# Side-chain replacements in a minibinder against a bacterial OmpA family protein

The starting design was a 73-residue minibinder directed at a bacterial OmpA family protein. All structures and binding effects were computed, not measured.

Target: MAGIKAQPGWLIVITGHTDATGKDENNLRLSRARASAVHDWIQHMGDIPSNCLAVQGLGASQPIESNDTEQGRSANRRVEIRLVPEAGACQSSTAGSGLQPLSHSATSNS

Starting binder: MKFYDGELPKKYRKGAKSENLLFEFKDGSKGSITLYKPKNGNIYIYQNKIKDKEFKNFAEELAEAIYDVLFEQ

The binder's second strand paired with the target strand through backbone hydrogen bonds from N20, L22 and E24. Its helix laid F58, L62, I66 and V69 along the target helix bearing R34, A37, V38 and W41, while binder F55 met target G3 and I4. Each design was compared with the parent sequence, the best one up to that point.

## 1. L21M/F58M

L21M/F58M made predicted binding weaker. Binder L21 had rested against target V79, which methionine only grazed. M58 kept target I4 and W41 but lost M1 and I42, suggesting that a flexible chain filled this hydrophobic site less well than a ring. Neither replacement was kept.

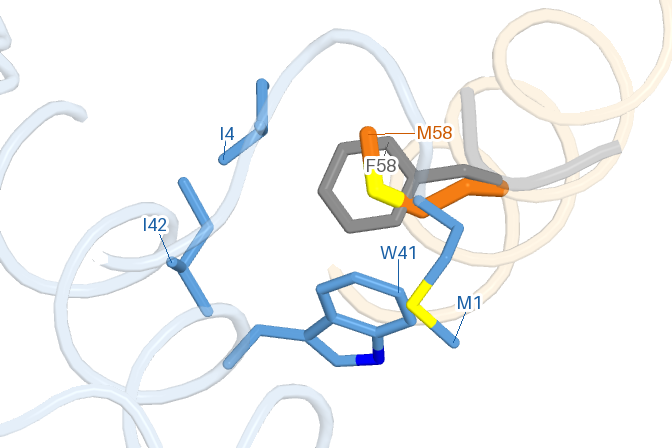
F58M beside target M1, I4, W41 and I42, with the old side chain gray, the new one orange and target residues blue. The close-ups each come from a single predicted structure, whose polar contacts are dashed; a bond that most other predictions lack is treated as absent in the text.

## 2. F58I/L62K

F58I/L62K was tried, and modelled binding dropped sharply. No reliable complex emerged. The pair removed the ring at 58 and put a charge where leucine had met target V38 and W41, either of which could have disrupted the hydrophobic face.

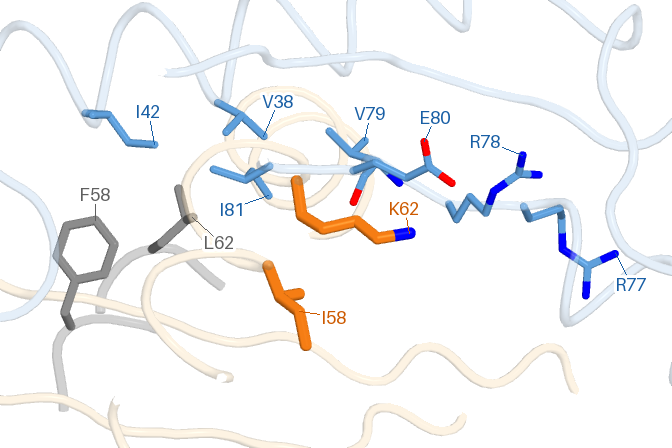
F58I/L62K laid onto the earlier pose, with target V38, I42 and R77 through I81.

## 3. F25L/E61K

F25L/E61K was predicted to bind more strongly than the parent sequence. Binder F25 had only brushed target L83, whereas leucine settled against target I4, a contact binder F55 gave up. K61 lay against target W41 as glutamate had. Lysine can interact favorably with an aromatic ring, but the two contributions were not separated. Both replacements were carried forward.

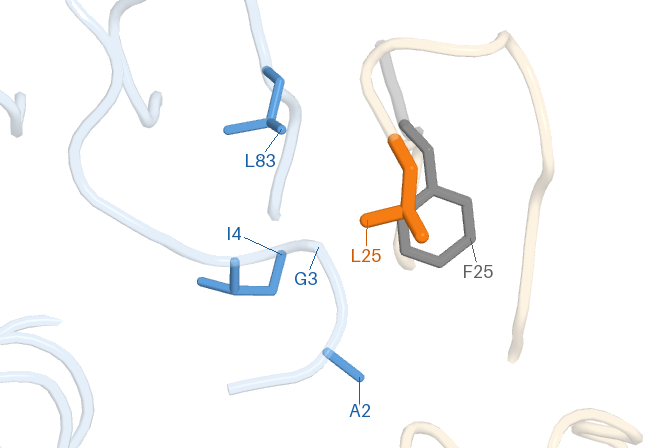
F25L with target A2, G3, I4 and L83.

## 4. K26A/I66V

K26A/I66V left predicted binding about the same. A26 gave up lysine's hydrogen bond to target Q7, stayed against W10 and reached L83. V66 met target A37 and V38 as isoleucine had. The smaller side chains appeared adequate together, but the parent sequence was retained.

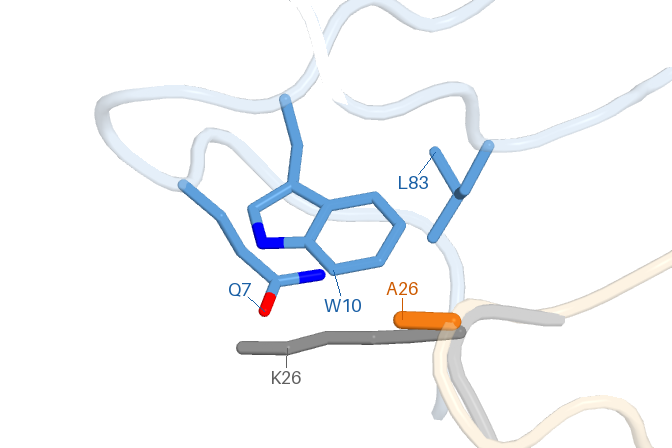
K26A with target Q7, W10 and L83.

## 5. E19F/L22I/F58L/V69L

With E19F/L22I/F58L/V69L, computed binding fell steeply. F19 traded the salt bridge to target R34 for broader contact with R34 and R77 through V79, and I22 preserved the strand pairing. On the helix, L58 merely skimmed target W41, and L69 sat loosely where valine had met target R34 and A37. Looser helix packing was a plausible cause.

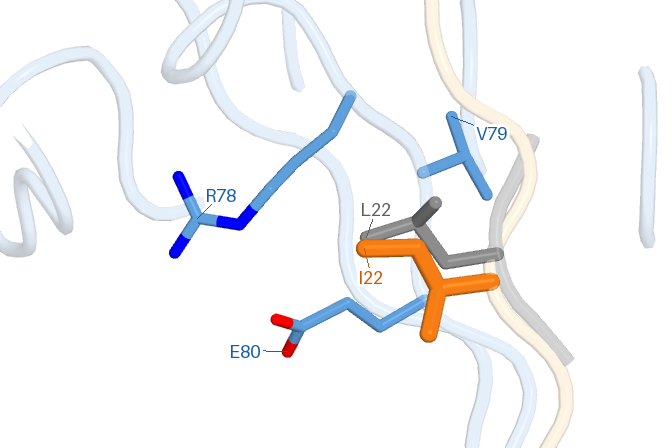
L22I with target R78, V79 and E80.

## 6. S18Q/E19D/K26W

The S18Q/E19D/K26W binder was expected to bind far more weakly than the parent sequence. Q18 and W26 lost hydrogen bonds to target S74 and Q7, respectively, while D19 kept the salt bridge to target R34. Binder E24 and E72 also lost main-chain links to target L83 and R34. The larger side chains may have strained the ends of the paired strand.

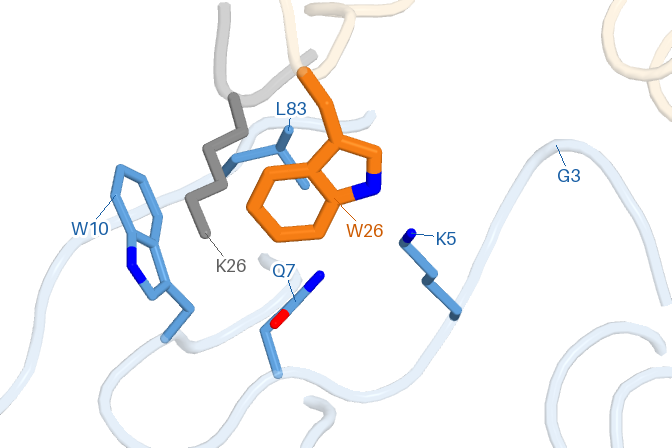
K26W with target G3, K5, Q7, W10 and L83.

## 7. E19R/K26A/Q47A/V69E

E19R/K26A/Q47A/V69E strengthened predicted binding. R19 gave up the salt bridge and brought positive charge near target R34 and R77, and E69 retained only target A37. A26 met target W10 and L83, and position 47 remained outside the interface. These contacts did not explain the gain, although binder F55 returned to target G3 and I4, and L62 reached target I42. All four replacements were carried forward.

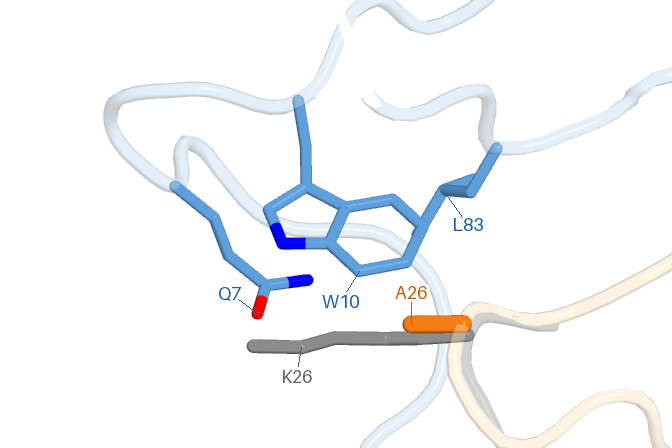
K26A with target Q7, W10 and L83.

## 8. D5N/E64K/E69M

D5N/E64K/E69M was tried, and modelled binding rose. Where glutamate had met only target A37, M69 lay across A33, R34 and A37 and made a backbone hydrogen bond to R34. Its long, flexible, nonpolar chain probably suited this shallow surface. Positions 5 and 64 had no lasting target contact, but their charge changes may also have contributed. This design became the parent sequence.

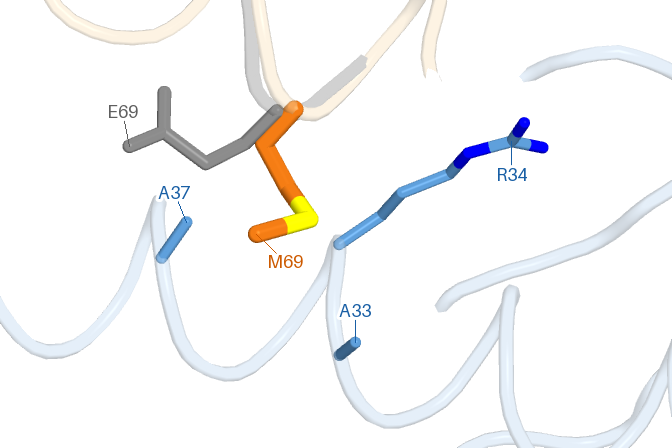
E69M with target A33, R34 and A37.

## 9. E24I/L62R

E24I/L62R was predicted to bind much more weakly than the parent sequence and could not be placed reliably. Binder E24 had paired with target I81 and L83, its side chain lying along R82. Removing that acid, or forcing arginine against target V38 and W41, could have been responsible.

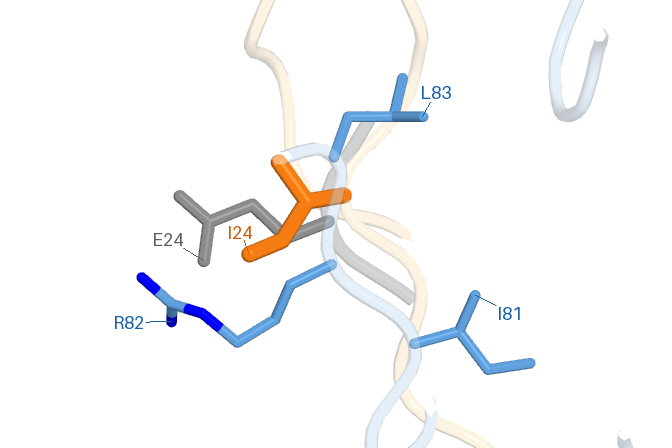
E24I with target I81, R82 and L83.

## 10. D52E/L62M/F71H

D52E/L62M/F71H made predicted binding much weaker, and the binder shifted position. M62 kept target W41 but lost V38. The faint contact at 52 moved from target A2 to A33, and H71 came near target I4 and K5. Leucine's branched shape may have helped fix the original orientation.

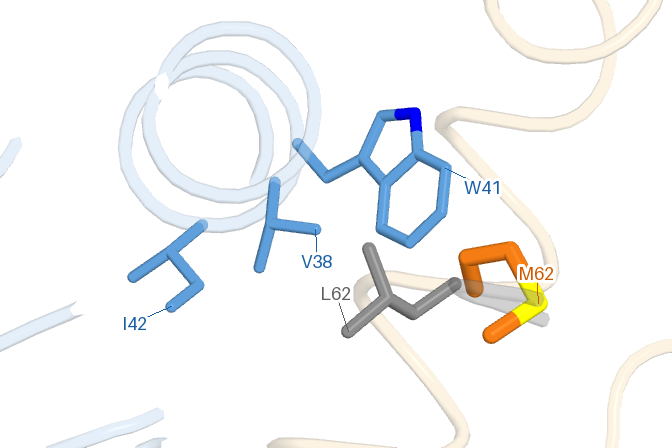
L62M with target V38, W41 and I42.

## 11. L22Q/L25N/E54D/L62M

With L22Q/L25N/E54D/L62M, computed binding dropped heavily and the binder docked differently. Q22 lost the pairing with target V79 and I81, N25 left target G3, and D54 lost a marginal contact with the target's N-terminus. M62 again held only target W41. Polar replacements for the two strand leucines may have destabilized the paired edge.

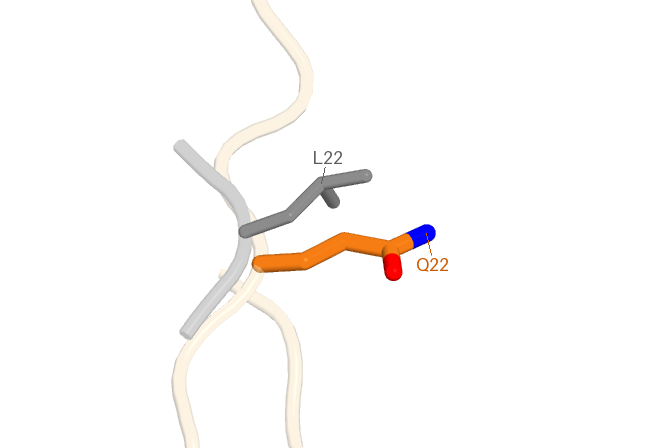
L22Q, with the old binder laid onto the new pose and no target residue near enough to draw.

## 12. F55R/E72R

The F55R/E72R binder was expected to bind far more weakly than the parent sequence, and no dependable pose was found. Binder F55 had covered target G3 and I4, and E72 had made a backbone hydrogen bond to target R34. Arginine probably suited neither the nonpolar patch nor the positive surroundings, though the effects were not isolated.

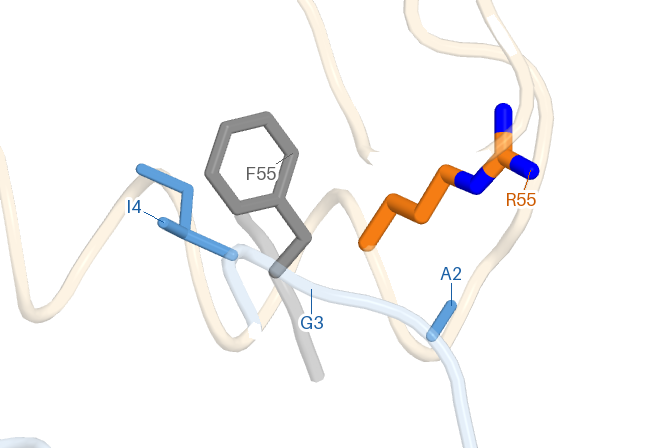
F55R with target A2, G3 and I4.

## 13. L21M/F55Y/F58Y/L62I

L21M/F55Y/F58Y/L62I greatly weakened predicted binding and changed the pose. M21 and Y58 had no stable target contacts, Y55 moved from target G3 and I4 to W41, and I62 lost target V38. Even these conservative replacements together appeared incompatible with the original packing, perhaps because the tyrosine hydroxyls were hard to bury.

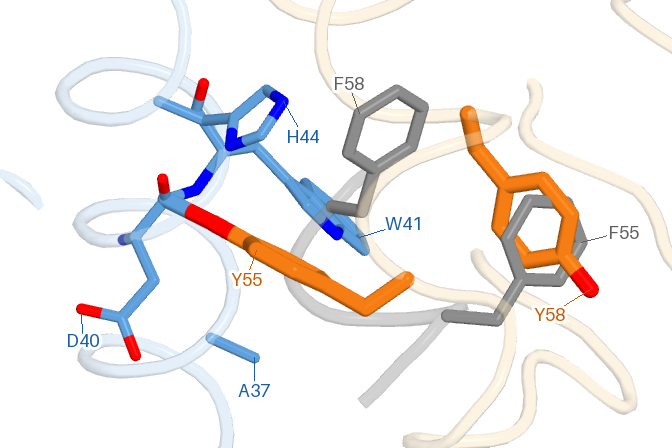
F55Y and F58Y, with the old binder laid onto the new pose, near target A37, D40, W41 and H44.

## 14. L21F/L22M/Q73M

L21F/L22M/Q73M was tried, and modelled binding fell sharply, leaving no credible complex. Binder L21 had met target V79, L22 had lain across target R78 and E80, and Q73 had scarcely reached target L30. Reshaping both leucines may have disturbed the center of the strand pairing.

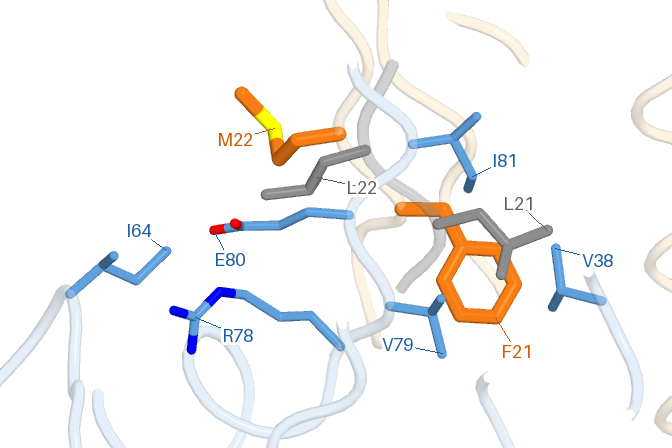
L21F and L22M laid onto the earlier pose, with target V38, I64 and R78 through I81.

## 15. R19E/E24K/L25Y/K61G

R19E/E24K/L25Y/K61G was predicted to bind much more weakly than the parent sequence, with no reliable placement. Glutamate at 19 had been tolerated earlier, making the other replacements likelier causes. K24 would put like charge beside target R82, Y25 would add bulk near target G3, and G61 would remove a contact with target W41 and could destabilize the helix.

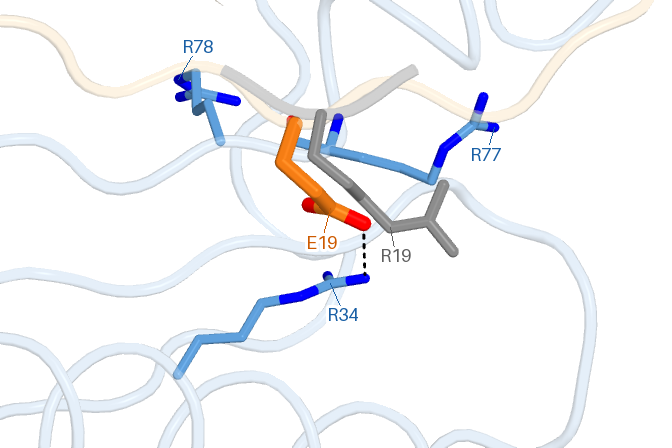
R19E with target R34, R77 and R78.

## 16. F55Y/I66M/L70P/E72K

F55Y/I66M/L70P/E72K made predicted binding far weaker, and the pose was unresolved. Binder F55 had covered target G3 and I4, I66 had met target A37 and V38, and L70 and E72 had both hydrogen-bonded to target R34 through their backbones. Proline may have distorted that end of the helix, but no single cause was established.

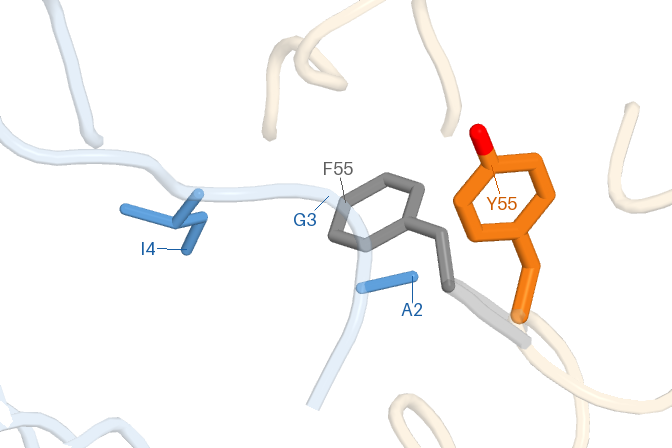
F55Y with target A2, G3 and I4.

## Final design and interface requirements

Design 8 was best overall, with a confidently modelled interface and predicted binding far stronger than at the start. It carried D5N/E19R/F25L/K26A/Q47A/E61K/E64K/V69M.

Final binder: MKFYNGELPKKYRKGAKSRNLLFELADGSKGSITLYKPKNGNIYIYANKIKDKEFKNFAEKLAKAIYDMLFEQ

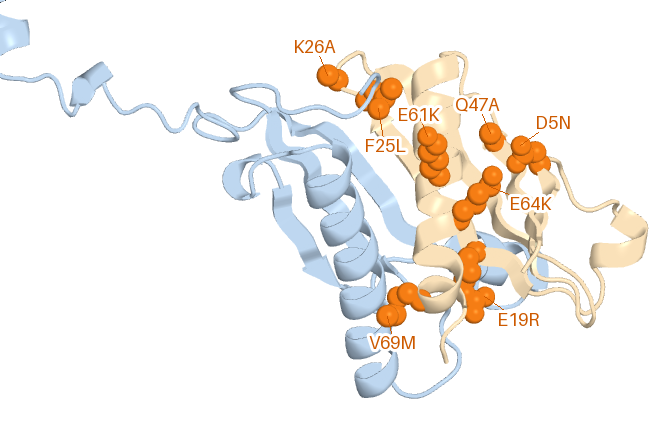
The final complex, with the target pale blue, the binder pale orange and side chains differing from the start as orange spheres.

The predictions favored a binder strand paired with target R77 through L83 by positions 20, 22 and 24. Its preferred side chains were serine at 18 for hydrogen bonding to target S74, leucines at 21, 22 and 25, and glutamate at 24 beside target R82. Alanine sufficed at 26, and the salt bridge from 19 was dispensable.

On the helix, they favored phenylalanines at 55 and 58 against the target's N-terminus, with F58 also reaching W41 and I42, and leucine at 62 against target V38 and W41. Every design that altered one of these three fared worse, although always with other replacements present. The best design also had lysine at 61 beside target W41, isoleucine at 66, where valine appeared tolerable, methionine at 69 across target A33, R34 and A37, and backbone bonds from 70 and 72 to target R34.

The predictions argued against charges or hydroxyls in the hydrophobic patch, polar replacements for the strand leucines, positive charge at 24 or 72, and glycine or proline within the helix.